Minibinder variants against a TrmB family transcriptional regulator

An isoleucine on a target helix, touched by both helices of the starting binder, marks the middle of this site. The target is a TrmB family transcriptional regulator from Archaeoglobi, possibly a single domain of it, and the binder has 85 residues. All structures are computed, so every effect on binding is a prediction rather than a measurement.

Target sequence: MMSIKQMAKTMDCKSFLQCFFGLNSEDVRVYEALSMGFERIEDISKFVGKKENSVYKSLQKLMISGLAYREKKVIEGGGYYFVYKPTPKSEIAREIENVLNELCEKVKSLMRDFLDSGPRLQGLRNLQ

Starting binder: QSIAEAAAEILAEVAKDIVEYVAKRAKKVLKELLENGEYEDYKGGKGKKEIKKDIGKIAIEQAASMIKFAAKLIIKFLKKFLESQ

Computed backbone of the complex, before any changes:
């Protein structure tokens, strides 16, 4: 089984997460802010130097990628606000490993079907 | 047939699984965003219709990125396999 790091090297990707999920450098900076403990959009915005709408868009990408999640905080006396948190790294690794394992098994199955039905490859073997 | 043609056929089947995976994740996020509030808690909040549109667009873009990644990986694996024969 190839590791995540090994697959990134094989693909010549600068970062596996950026390559796999289509994240740009701004999205990565938002994730880094979450990892440092910034939880509110306005605080993340100040830290990364981007408008709140851009930070929100990056957060949506991170949530769909499974790298971040949102929590609702209820205020005593009424009202609420949202905080964003990074998904624990062990959970990210487990989920990505599961996805990659399923993809690898699918590719292996399709390769076996291709080789069993591909006279081109059988012809090459017969020439030896 | 060429390595590219074989890779395209394998990728087409893998792409279906990728689209389903991303769509499932996008639906989960959309449910979270809509169930817990109608607007985001920030300046320039968005309505439910705009949130659905944004999530759909992100899902399509991420599926495309994952498919491109899978295509490169499949081509490299096929080349290595054929070279070892």
């Amino acid at each position: 089984m190839m590791s995540i790091k090994q697959m990134a090297k094989t693909m010549d990707c600068k970062s596996f997460l950026q390559c796999f999920f289509g994240l740009n450098s701004e999205d990565v900076r938002v994730y880094e802010a979450l990892s440092m403990g910034f939880e509110r959009i306005e605080d993340i915005s100040k830290f990364v130097g981007k408008k709140e709408n851009s930070v929100y868009k990056s957060l949506q990408k991170l949530m769909i990628s499974g790298l971040a999640y949102r929590e609702k905080k209820v205020i005593e006396g009424g009202g609420y606000y949202f905080v964003y948190k990074p998904t624990p790294k062990s959970e990210i690794a487990r989920e990505i490993e599961n996805v990659l394992n399923e993809l690898c098994e699918k590719v292996k199955s399709l390769m076996r079907d291709f080789l069993d039905s591909g006279p081109r490859l059988q012809g090459l073997r017969n020439l030896q | 047939q060429s390595i590219a043609e074989a890779a395209a056929e394998i990728l087409a089947e893998v792409a279906k699984d990728i689209v389903e995976y991303v769509a499932k994740r996008a639906k989960k996020v959309l449910k979270e965003l809509l169930e817990n509030g109608e607007y985001e808690d920030y300046k320039g909040g968005k309505g439910k219709k705009e949130i659905k549109k944004d999530i759909g667009k992100i899902a399509i873009e991420q599926a495309a990125s994952m498919i491109k990644f899978a295509a490169k990986l499949i081509i490299k694996f096929l080349k290595k396999f054929l070279e070892s024969q």

The isoleucine is target I64. On one side of it, the binder's helices cover a hydrophobic surface that includes target F20, L103, V107 and L110. On the other, the end of the first helix and the connecting loop reach target Y56, R70 and F82. Each variant is built on and compared with the reference, the best design so far.

(1) With Y to W at position 42 and K to L at position 72, computed binding is essentially unchanged. Binder W42 covers target I41, E52 and Y56 as the tyrosine does, and still touches N53 but without the hydrogen bond. Binder L72 meets target M11 just as the lysine does. The starting design remains the reference.

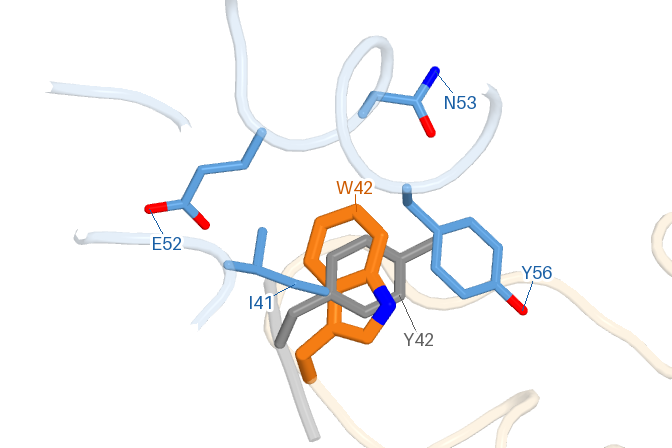
Y to W at position 42, with the old side chain gray, the new one orange and target I41, E52, N53 and Y56 blue. Throughout, dashed lines are the polar contacts of just the one model drawn; a bond that most other predictions lack is treated as absent in the text.

(2) The edits are L to P at position 33 and D to K at position 41, and the modelled interface deteriorates sharply. Binder K41 gives up the aspartate's contact with target F82. Position 33 only grazes the target either way, but proline lacks a backbone amide hydrogen and may distort the first helix. Neither edit is kept.

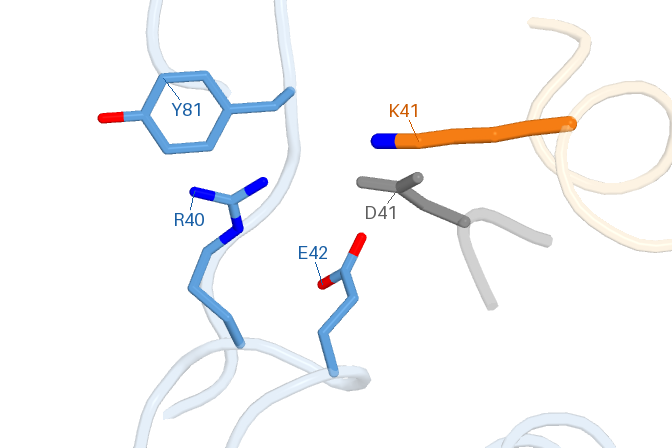
D to K at position 41 near target R40, E42 and Y81, with the old binder superposed on the new pose.

(3) A variant carrying Q to V at position 1 and I to E at position 10 scores far below the reference. Binder I10 rests against target V107 and L110, whereas E10 loses V107 and brings a negative charge close to target D113. Position 1 is marginal to the interface, so the carboxylate on a hydrophobic surface is the likelier cause.

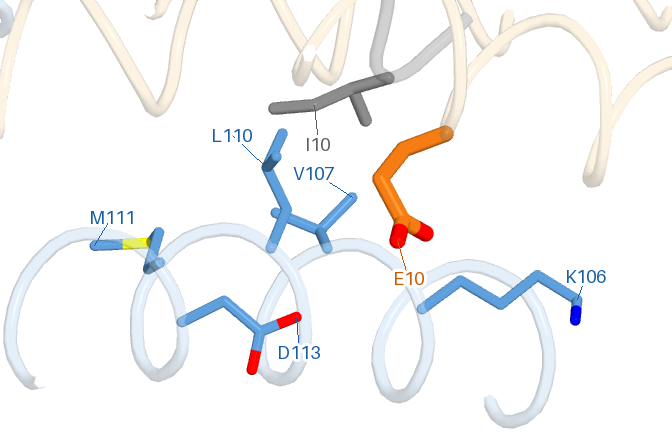
I to E at position 10, with target V107, L110, M111 and D113.

(4) Y to G at position 42 and S to A at position 65 together improve the modelled interface. Glycine abandons the tyrosine's contacts with target I41, E52, N53 and Y56, and alanine drops the serine's hydrogen bonds to the backbone of target C19 and G22. Elsewhere, binder I10 gains target M111, and binder R25 and E32 settle against target I64 and R70. Glycine may let the loop rearrange, and alanine favors a helix, but their contributions cannot be separated. This variant becomes the reference.

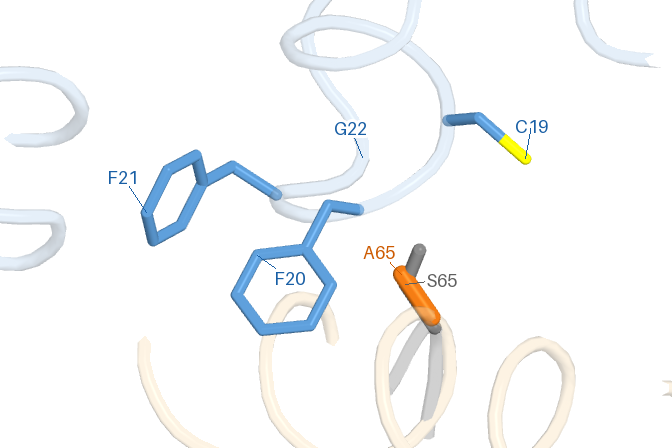
S to A at position 65, with target C19, F20, F21 and G22.

(5) After I to R at position 58 and L to Y at position 73, the modelled interaction is much weaker. Binder I58 fits against target Q60, K61 and I64; arginine loses that fit and approaches the like charge of target K57. Binder Y73 trades the leucine's contact with target L103 for one with M7. Either loss could matter, and both edits are discarded.

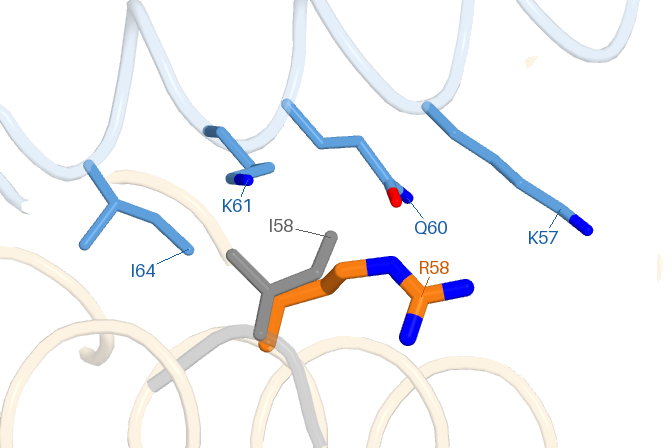
I to R at position 58, with target K57, Q60, K61 and I64.

(6) Combining L to D at position 33 with E to L at position 40 sends computed binding steeply down. Binder D33 forms hydrogen bonds to target Y56 and Q60 and a salt bridge to R70, while L40 loses the glutamate's contacts with target R40 and Y81. The pose shifts, and binder A6, I10 and E13 lose contacts far from the edits. The new polar bonds apparently do not make up for the disturbance.

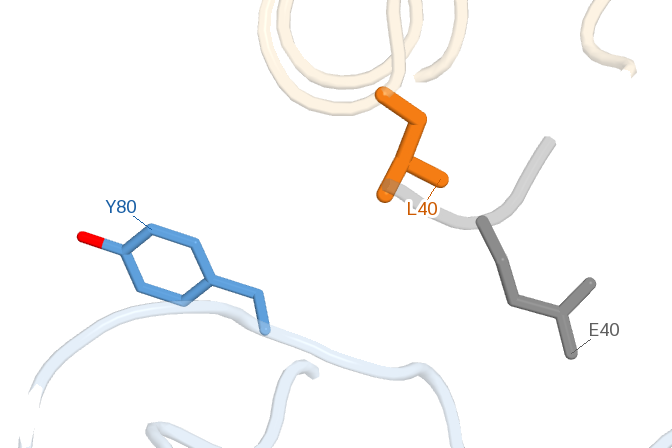
E to L at position 40 near target Y80, with the old binder superposed on the new pose.

(7) With D to N at position 41 and F to Y at position 69, the design scores below the reference. Binder N41 stays near target G79 and Y80, and Y69 keeps the phenylalanine's partners, target M11, F16, C19 and F20. The contacts offer little explanation, although a hydroxyl may be costly in such nonpolar surroundings.

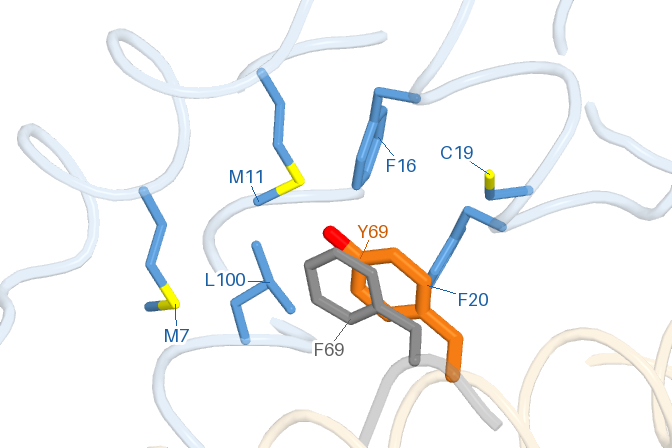
F to Y at position 69, with target M11, F16, C19 and F20.

(8) Q to P at position 1 and E to L at position 40 leave computed binding about level, and the reference stands. Binder P1 touches target F114 as the glutamine does. Binder L40 again loses target R40 and Y81, here without an evident penalty, which points to D33 as the main problem in variant 6.

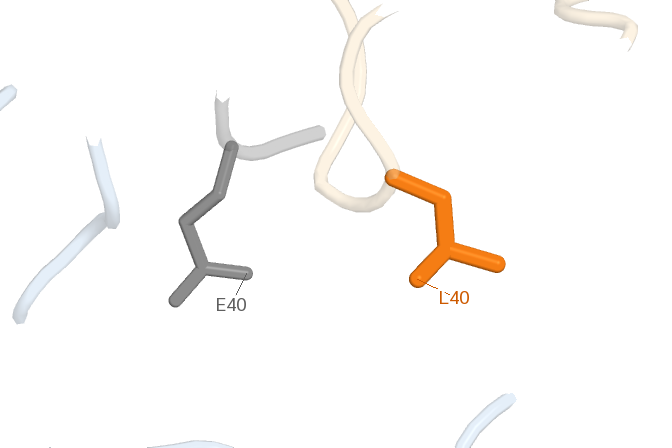
E to L at position 40, with the old binder superposed on the new pose and no target residue close enough to draw.

(9) The modelled interaction weakens with L to F at position 73 and I to V at position 74. Binder F73 keeps target L103 and adds M7, M11 and C104, but the shorter V74 scarcely reaches target V107. The first helix also loses contacts with target L110, M111 and F114, so the larger ring may be displacing its neighbors.

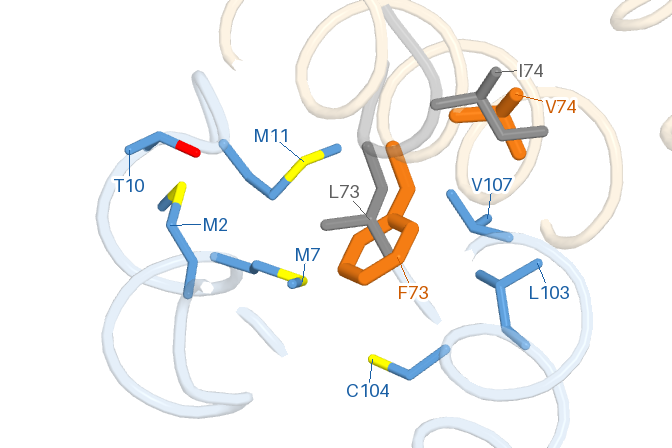
L to F at position 73 and I to V at position 74, with target M7, M11, L103, C104 and V107.

(10) R to Q at position 25, paired with G to D at position 37, scores far below the reference. Binder Q25 still touches target I64 but loses the arginine's hydrogen bond to its backbone. The backbone bonds from binder positions 37 and 38 to target R70 also disappear, as does the bond from binder Y21 to target E95. The turn may need a conformation that glycine adopts more easily than aspartate.

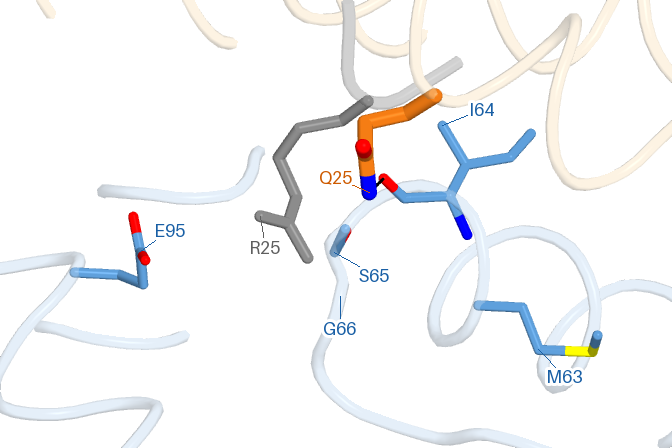
R to Q at position 25, with target M63, I64, S65 and E95.

(11) For N to E at position 36 and E to Q at position 40, computed binding holds steady. Binder E36 keeps target F82 and exchanges contact with K72 for a salt bridge to R70. Binder Q40 loses target R40 and Y81, and the loop sheds backbone bonds to target R70 and Y80. Gains and losses seem to cancel, and the edits are not kept.

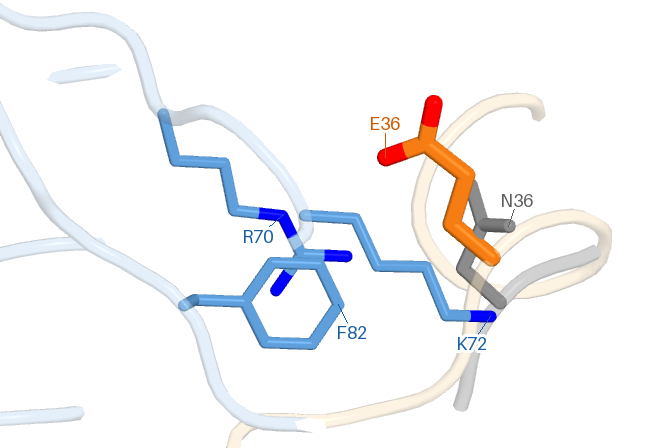
N to E at position 36, with target R70, K72 and F82.

(12) I to Y at position 10 and D to I at position 41 bring a large fall in computed binding. Binder Y10 retains target L110 but loses V107 and M111, and I41 detaches from target G79 and Y80. As in variant 3, replacing binder I10 costs the V107 contact, suggesting that this spot suits a compact aliphatic side chain.

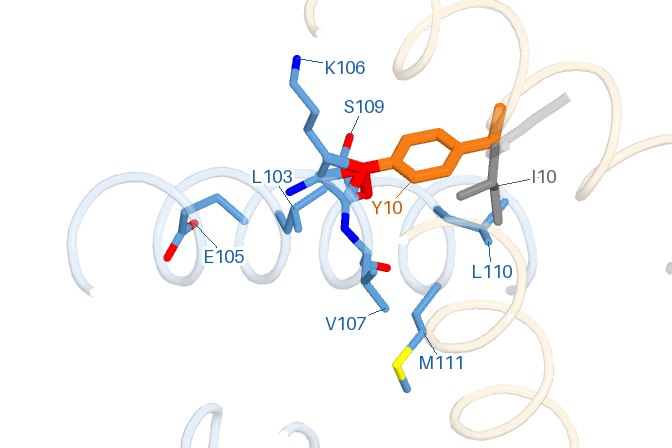
I to Y at position 10, with target V107, L110 and M111.

(13) Two lengthening edits, D to E at position 17 and N to Q at position 36, make the modelled interface deteriorate. Binder E17 preserves the salt bridge to target K106. Binder Q36 gains a hydrogen bond to target R70, but binder E32 loses its salt bridge to that arginine, so the glutamine may be displacing a better partner.

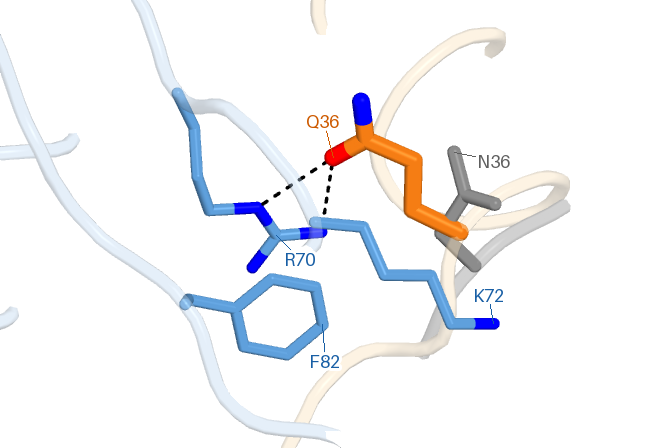
N to Q at position 36, with target R70, K72 and F82.

(14) With R to K at position 25 and D to E at position 41, the design scores on a par with the reference, which is retained. Binder K25 donates hydrogen bonds to the backbone of target I64 and S65, and E41 maintains the backbone pairing with target Y80. Both edits preserve charge and most contacts.

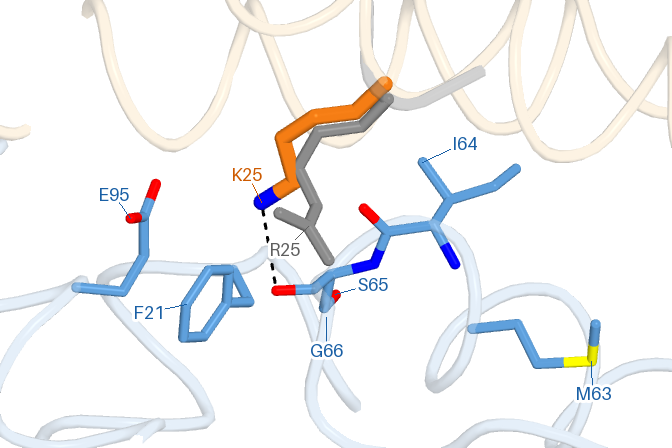
R to K at position 25, with target M63, I64 and S65.

(15) The modelled interaction is no stronger or weaker after D to I at position 41 and F to M at position 77. Binder M77 keeps target V107 and swaps M111 for C104 and K108, remaining a hydrophobic partner for that helix. Binder I41 again leaves target G79 and Y80, and its tolerance here implicates Y10 in variant 12. The reference is unchanged.

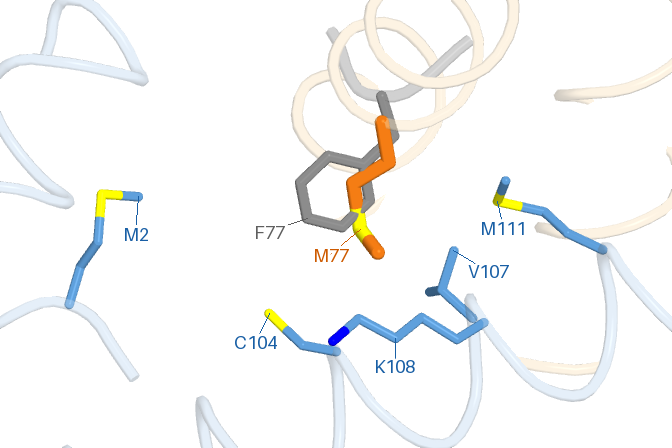
F to M at position 77, with target C104, V107, K108 and M111.

(16) E to V at position 38 and F to V at position 81 raise computed binding. Binder V38 keeps the backbone bond to target R70 but loses Y56, and V81 releases target L115. The gains lie nearby in the loop: binder E40 moves away from the like charge of target E42 to lie against I41 and F82, and binder K43 forms a salt bridge with that E42. Removing a negative charge may help the loop settle, though neither edit is tested alone. Both are carried forward in the new reference.

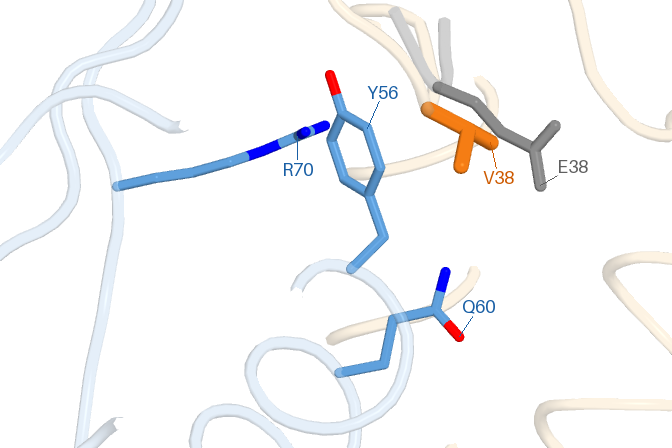
E to V at position 38, with target Y56, Q60 and R70.

(17) With Y to Q at position 39 and K to E at position 46, the modelled interface deteriorates markedly. Binder Y39 lies against target Y56 and bonds through its backbone to Y80, and glutamine does neither. Binder E32 and G37 also lose their hold on target R70. Position 46 has no lasting target contact in either form, so any effect of its charge reversal is presumably indirect.

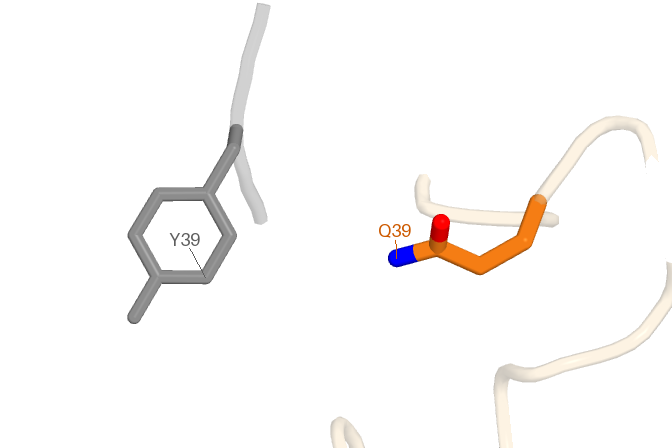
Y to Q at position 39, with the old binder superposed on the new pose and no target residue close enough to draw.

(18) Y to Q at position 39, now with G to L at position 44, lowers computed binding. Binder L44 gains a contact with target E52, but Q39 again loses target Y56, and the backbone bond from binder V38 to target R70 breaks. The edit shared with variant 17 suggests that the tyrosine anchors the loop.

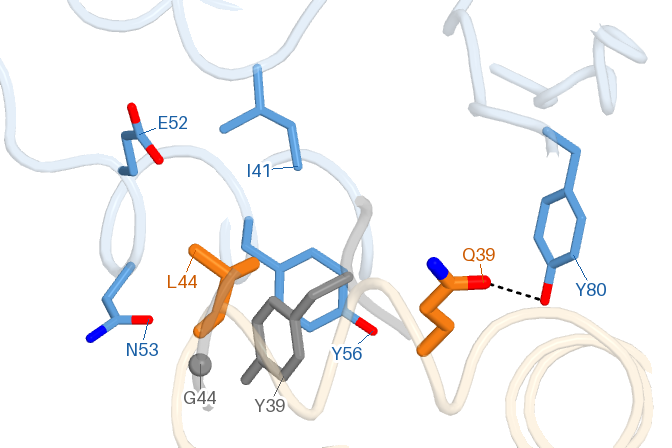
Y to Q at position 39 and G to L at position 44 near target E52, Y56 and Y80, with the old binder superposed on the new pose.

The best design is variant 16, which scores far above the start and has a confidently predicted interface. It carries Y to G at position 42, S to A at position 65, E to V at position 38 and F to V at position 81.

Final binder: QSIAEAAAEILAEVAKDIVEYVAKRAKKVLKELLENGVYEDGKGGKGKKEIKKDIGKIAIEQAAAMIKFAAKLIIKFLKKVLESQ

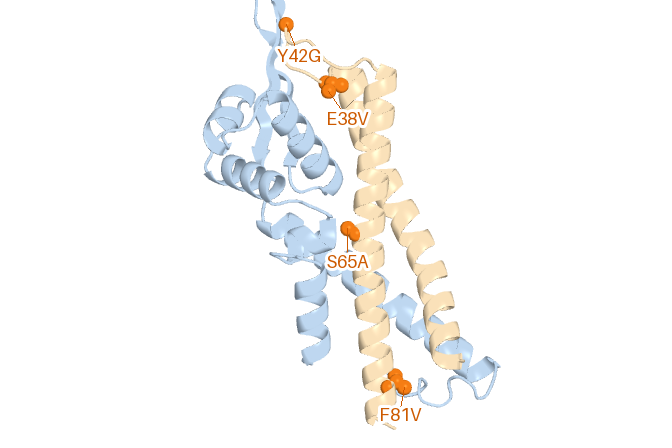
The final complex, with the target pale blue, the binder pale orange and side chains that differ from the start as orange spheres.

The predictions favor a closely fitted nonpolar face, although paired edits make each positional preference an inference. Binder I10 and I74 cover target V107, I58 lies against I64, and F69 meets F16 and F20. Position 73 fares best as leucine, while position 77 accepts phenylalanine or methionine. Around this face, the favored designs have an acid at binder position 17 for target K106, a long basic residue at 25 for the backbone of I64, and E32 for R70.

In the loop, the predictions favor G37, V38 and Y39, whose backbones bond to target R70 and Y80, with the tyrosine ring against Y56. Glycine at 42 accompanies an improvement, and positions 40 and 41 tolerate several substitutions. The changes to avoid are charge or extra bulk at binder positions 10 and 58, proline or aspartate at 33, and loss of the tyrosine at 39. Added contacts alone are a poor guide, since both predicted improvements come from smaller side chains that give up contacts while other residues gain them.